The target is a DUF3291 domain-containing protein from the bacterial family Paracoccaceae.

Target sequence: MHLAQFNIALAKYPLDDPRMADFMNNVGRMKALAARSPGFLWQFKEDGADEVILGDPLMTWTLSLWESPEALAHFAFRTAHRQFFRRRAEWFPVLDHNWLVLWEIEEGVRPTLEEALDRKARMDRDGPGMHAFGWERFAHLGDLRSRADL

The site combines hydrophobic side chains, exposed loop backbone and scattered charges. A 73-residue minibinder meets it with two helices.

Starting binder sequence: SERERLERLKRLVRRIQVRLAELADRSGSPDGERKYRRAQQAFKDFLINYLRNRRQSFEETERDLRKVLALVQ

The binder's first helix lies against target Tyr13, Pro14, Leu54 and Leu58, with salt bridges to Asp16 and Arg19. Its second helix covers a surface that includes target Ile8, Leu10, Met59 and Pro93. All structures and outcomes here are computed by a model, not measured in an assay. Each candidate is made from, and compared with, the best design so far, called the reference.

The first mutation, Q17N, shortens a glutamine on the first helix that rests against target Leu58. Predicted affinity decreases, and the candidate cannot be placed reliably on the target. Asparagine keeps the amide but loses a methylene group, so reach may matter here.

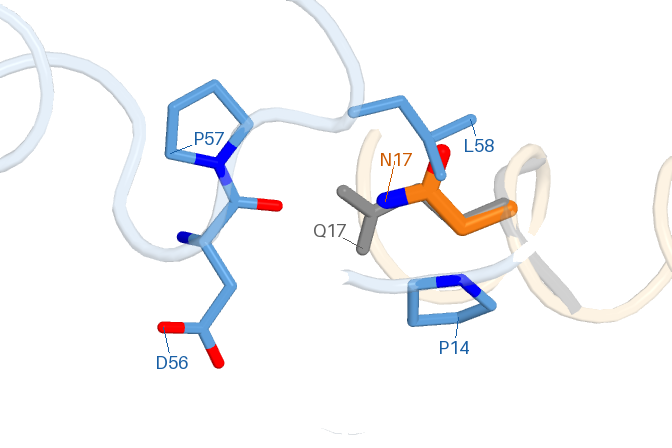
Q17N overlaid on the reference pose near target Pro14 and Leu58, with the old side chain gray, the new one orange and target residues blue. The close-ups each come from a single predicted structure, whose polar contacts are dashed; the text follows the consensus of the predictions, so the two can differ.

R37K replaces an arginine on the second helix that has no consistent target partner. The modelled interaction is essentially unchanged. Lysine leans against target Leu95, but this contact apparently adds little, and the starting design remains the reference.

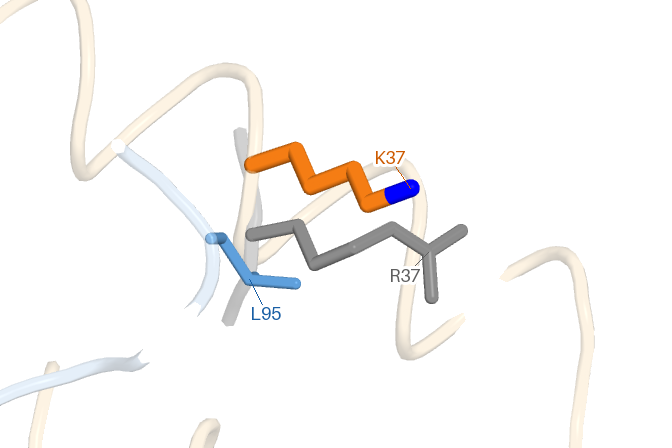
R37K beside target Leu95.

Y36S/Q41F/K44R alters the second helix more broadly. Binder Tyr36 grazes target Lys12 and Pro93, binder Gln41 grazes target Trp99, and binder Lys44 lies against target Leu10 and Trp99. The combination is a poorer predicted binder. No dependable binding mode emerges, and the loss cannot be assigned to any single mutation.

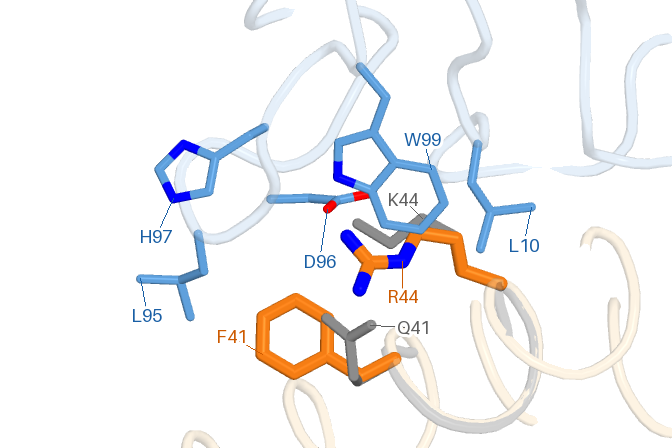
K44R and Q41F overlaid on the reference pose near target Leu10, His97 and Trp99.

Q40H puts an imidazole ring on the second helix, where glutamine contacts target Leu10 and Pro93. The modelled interaction gets much stronger. His40 keeps both contacts and adds a hydrogen bond to the backbone of target Leu10. Elsewhere, binder Asp25 gains a hydrogen bond to target Tyr13 and binder Leu47 reaches target Leu58, although binder Lys44 leaves target Trp99. Histidine probably suits this spot because one rigid ring supplies both a packing surface and a well-directed polar group. Q40H is carried forward.

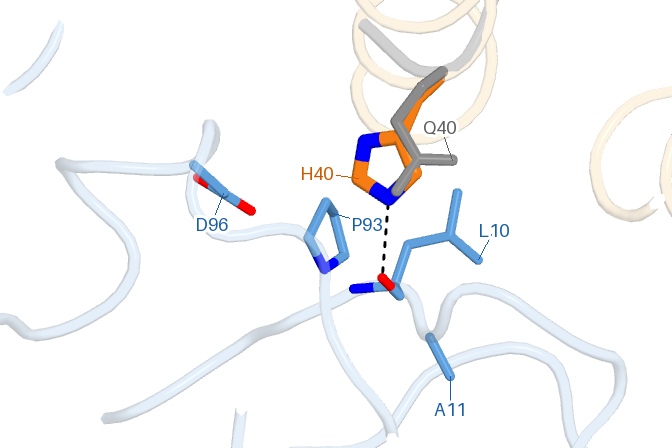
Q40H with target Leu10, Ala11, Pro93 and Asp96.

On the first helix, D25N neutralizes the aspartate that hydrogen-bonds to target Tyr13 and forms a salt bridge with target Arg19. It is expected to hurt severely, and the binder's placement becomes uncertain. Since asparagine is nearly the same size as aspartate, the missing negative charge is the likeliest cause.

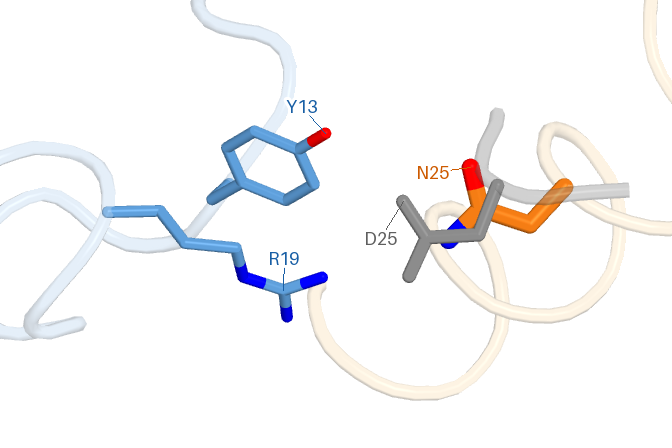
D25N with target Tyr13 and Arg19.

K44Y changes a well-connected lysine on the second helix. In the reference it hydrogen-bonds to the backbone of target Ile8, contacts Leu10 and Met59, and pairs with Asp96, but also sits near the like charge of target Lys120. Predicted affinity increases. Tyr44 gives up the salt bridge, keeps the backbone bond and nestles among target Ile8, Ala9, Leu10, Met59, His97, Trp99 and Lys120. Binder Arg37 also gains a hydrogen bond to the backbone of target Val94, and binder Gln41 gains one to target His97. Broader packing and relief of charge repulsion plausibly outweigh the lost ion pair. The reference now carries Q40H/K44Y.

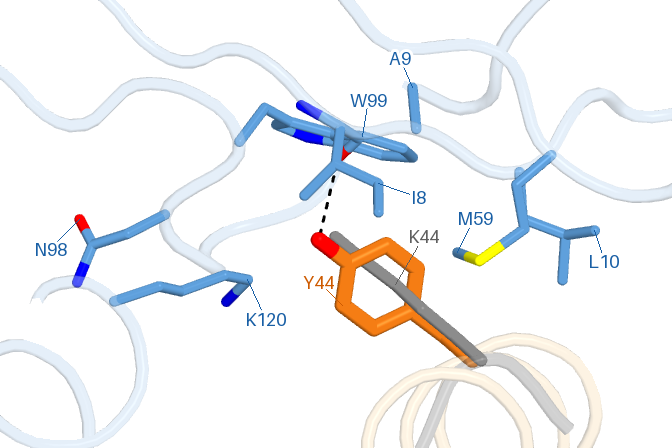
K44Y among target Ile8, Leu10, Met59, Trp99 and Lys120.

A24Y enlarges a first-helix alanine that only brushes target Lys12 and Tyr13. The mutation is predicted to destabilize the complex. Tyrosine presses against both residues and hydrogen-bonds to Lys12, and binder Tyr44 gains a bond to target Lys120. However, binder Asp25, Gln41 and Tyr44 lose their respective hydrogen bonds to target Tyr13, His97 and Ile8. The added bulk may nudge the binder out of register, so that local gains cost more elsewhere.

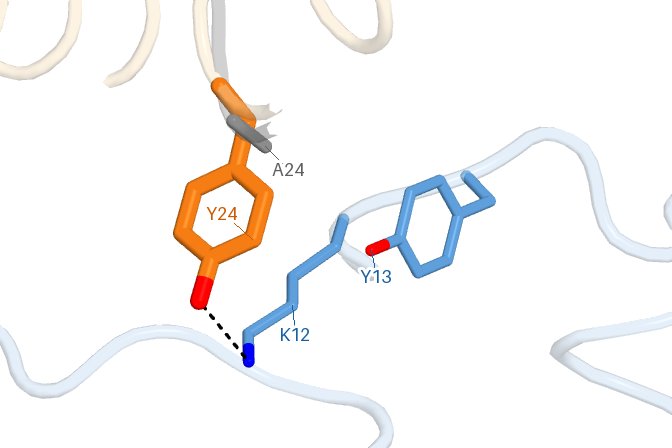
A24Y beside target Lys12 and Tyr13.

Y44D substitutes a short carboxylate for the ring lodged among target Ile8, Leu10, Met59 and their neighbors. Predicted affinity decreases sharply. The binder adopts a different pose, with Asp44 bonding to target His97 and Lys120 but lying close to the negative charge of target Asp124. These polar contacts seem a poor replacement for aromatic packing.

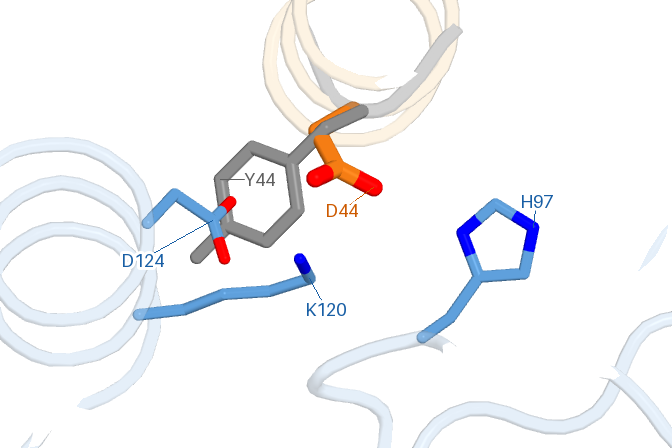
Y44D with target His97, Lys120 and Asp124, the reference binder overlaid on the candidate's pose.

F43D introduces aspartate one position earlier, where phenylalanine lies against target Leu10. This candidate is a far poorer predicted binder, with no trustworthy position on the target. Burying a charge against leucine would strip away its water without supplying a partner, which may explain the result.

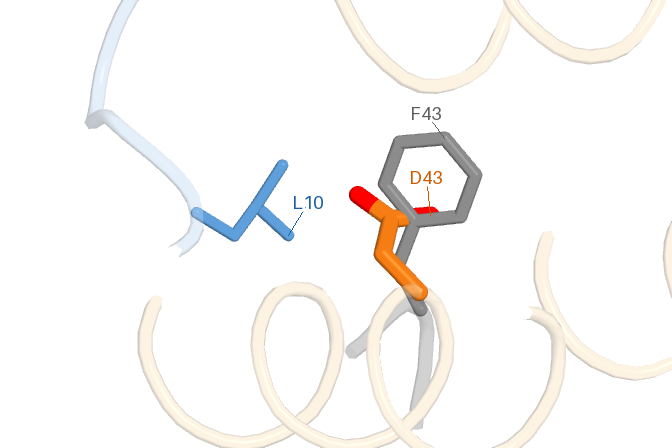
F43D overlaid on the reference pose beside target Leu10.

R52A truncates a second-helix arginine that contacts target Leu117 and forms a salt bridge with target Asp118. Predicted affinity holds about steady. Alanine only skims Leu117, and binder Phe46 loses contact with target Leu54. This salt bridge appears dispensable, perhaps because water solvates the separated charges about as well. The reference keeps Arg52.

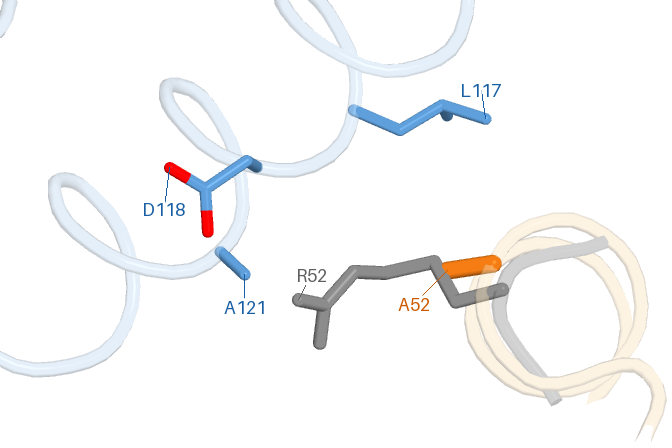
R52A with target Leu117, Asp118 and Ala121.

K10E reverses the charge of a first-helix residue resting on target Leu54. It is expected neither to help nor to hurt. Glutamate keeps the contact, although binder Arg37 loses its bond to target Val94. The contact with Leu54 probably depends on the hydrocarbon stem that both side chains share. The mutation is not retained.

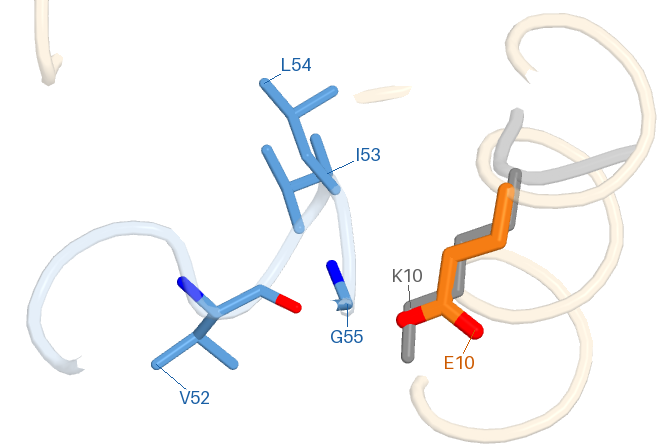
K10E beside target Val52, Ile53, Leu54 and Gly55.

V13A/Q17H/A21G changes successive turns of the first helix, where binder Val13, Gln17 and Ala21 contact target Leu54, Leu58 and Tyr13, respectively. Together the mutations are predicted to stabilize the complex. His17 fits against target Leu10, Tyr13 and Pro14 and hydrogen-bonds to the backbone of target Ala11 and Tyr13. Gly21 makes a backbone-to-backbone hydrogen bond with target Lys12. Ala13 retains only light contacts, while binder Leu6 meets target Leu54 and binder Phe46 leaves it. The smaller residues may let the helix approach the loop that histidine grips, but their contributions cannot be separated. All three mutations join the reference.

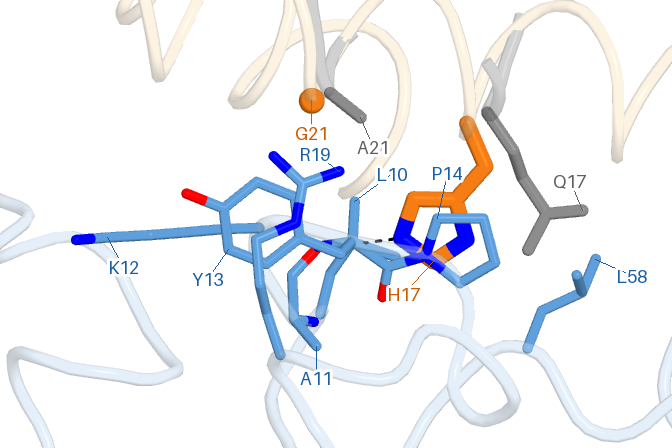
Q17H and A21G along the target segment from Leu10 to Pro14.

R37Q replaces the arginine that hydrogen-bonds to the backbone of target Val94. There is no clear change in predicted affinity. Glutamine makes only glancing contact with target Val94 and Leu95, while binder Leu51 picks up target Val52. As the earlier lysine mutation also suggests, position 37 seems tolerant. The reference stays as it is.

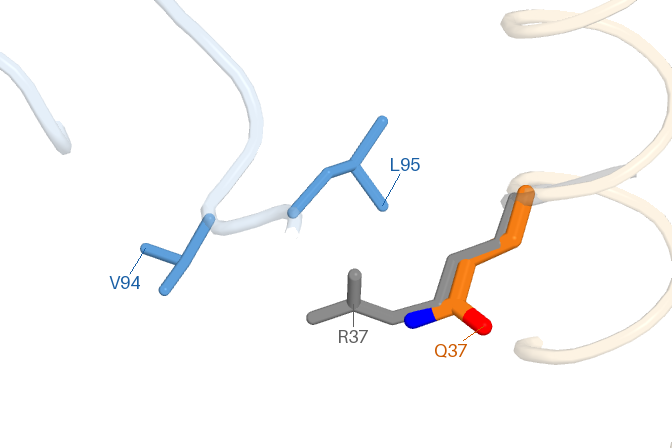
R37Q beside target Val94 and Leu95.

Y50V shrinks a second-helix residue that covers target Ile53 and Leu54. The candidate is a comparable predicted binder and is not adopted. Valine keeps only the Ile53 contact, and binder Tyr44 loses both its packing and its hydrogen bond with target Ile8. The contacts do not explain why these losses cost so little.

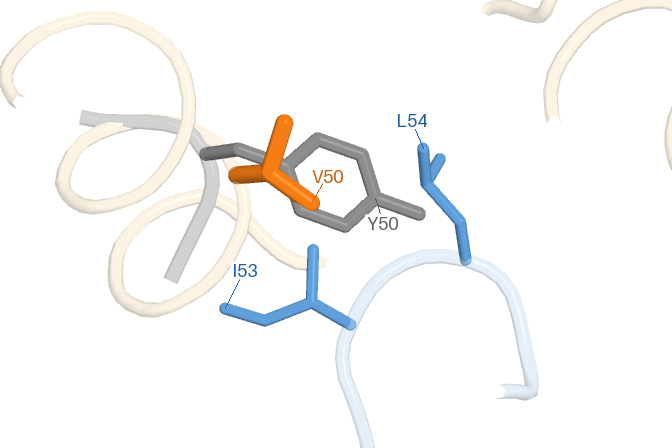
Y50V beside target Ile53 and Leu54.

H40K/Y44W/R52M spans the second helix. Binder His40 and Tyr44 bond to the target backbone at Leu10 and Ile8, respectively, and pack against the surrounding residues, while binder Arg52 engages target Leu117 and Asp118. The modelled interaction gets much weaker. Lys40 trades the histidine's contacts for a salt bridge with target Asp96, Trp44 preserves the packing without the hydrogen bond, and Met52 keeps only target Leu117. Binder Gly21 also loses its bond to target Lys12. Given the earlier effect of Q40H, removing His40 is a plausible cause, though this candidate does not isolate it.

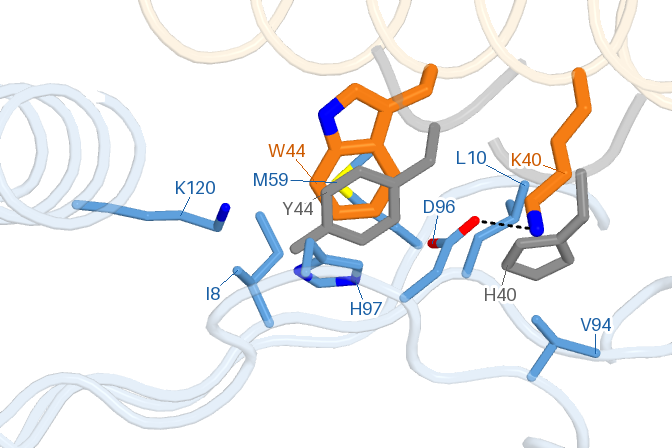
Y44W and H40K with target Ile8, Leu10, Met59, Asp96 and His97.

H17N/F43E/I48L involves both helices. Binder His17 holds the target loop around Ala11 and Tyr13, binder Phe43 contacts target Leu10, and binder Ile48 contacts target Ile8, Met59 and Lys120. The set is predicted to destabilize the complex greatly. In a shifted pose, Asn17 touches target Leu58 and lacks the backbone bonds, Glu43 brings a charge against target Leu10, and Leu48 only brushes target Ile8 and Leu117. The result echoes Q17N and F43D, although any of the three mutations could contribute.

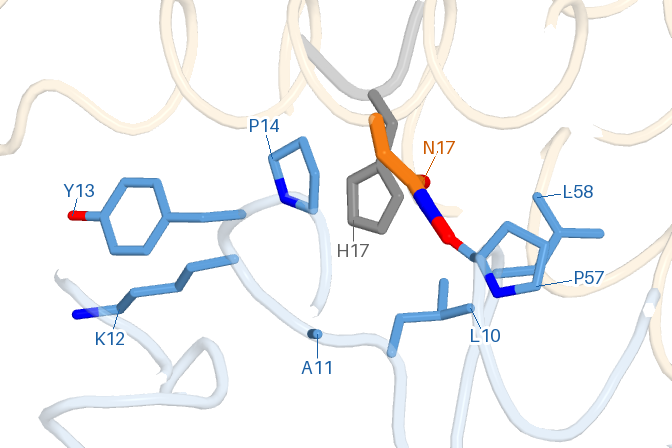
H17N with target Leu10, Ala11, Tyr13, Pro14 and Leu58.

V18I/L20F/Y44D enlarges two lightly engaged binder residues, Val18 near target Pro14 and Leu20 near target Leu10 and Lys12, and replaces the extensively packed Tyr44. Predicted affinity decreases steeply, and no reliable pose is found. Y44D alone was very costly in an earlier reference and may suffice to explain this, leaving the effects of the other two mutations unknown.

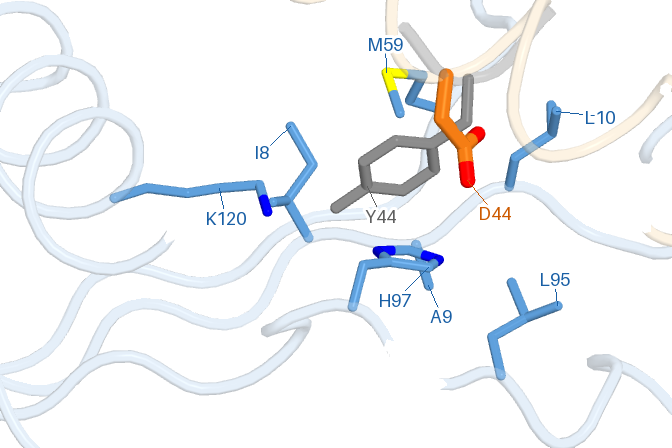
Y44D overlaid on the reference pose among target Ile8, Leu10, Met59, His97 and Lys120.

The best design overall carries V13A/Q17H/A21G/Q40H/K44Y and is a far better predicted binder than the starting design, with a confidently modelled interface.

Final binder sequence: SERERLERLKRLARRIHVRLGELADRSGSPDGERKYRRAHQAFYDFLINYLRNRRQSFEETERDLRKVLALVQ

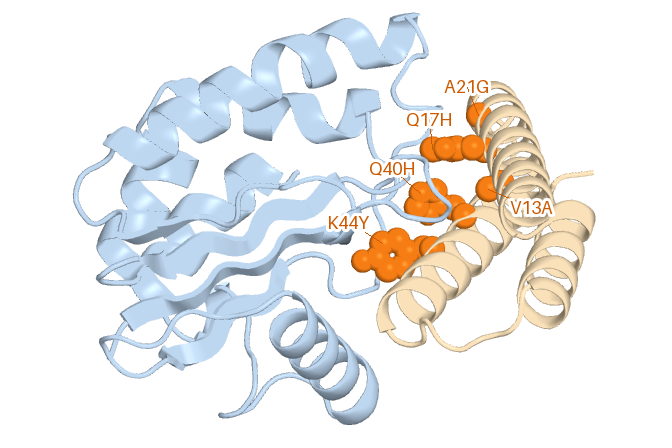
The final complex, with the target pale blue, the binder pale orange and side chains that differ from the start as orange spheres.

The predictions favor a binder that surrounds target Leu10 and hydrogen-bonds to the target backbone between Ile8 and Tyr13. On the binder's second helix, this means histidine at position 40, tyrosine at 44 and a hydrophobic side chain such as phenylalanine at 43, with Leu47 and Ile48 extending the nonpolar face. On the first helix, they favor His17 together with small residues at 13 and 21, a combination supported only as a set, and a negative charge at 25 facing target Arg19.

Binder positions 10, 37, 50 and 52 tolerate the single mutations tried. The predictions argue against acidic residues at 43 or 44, asparagine at 17 or 25, and a bulky ring at 24. An added contact is not enough by itself: on this surface, the changes expected to help combine close ring packing with hydrogen bonds to the target backbone.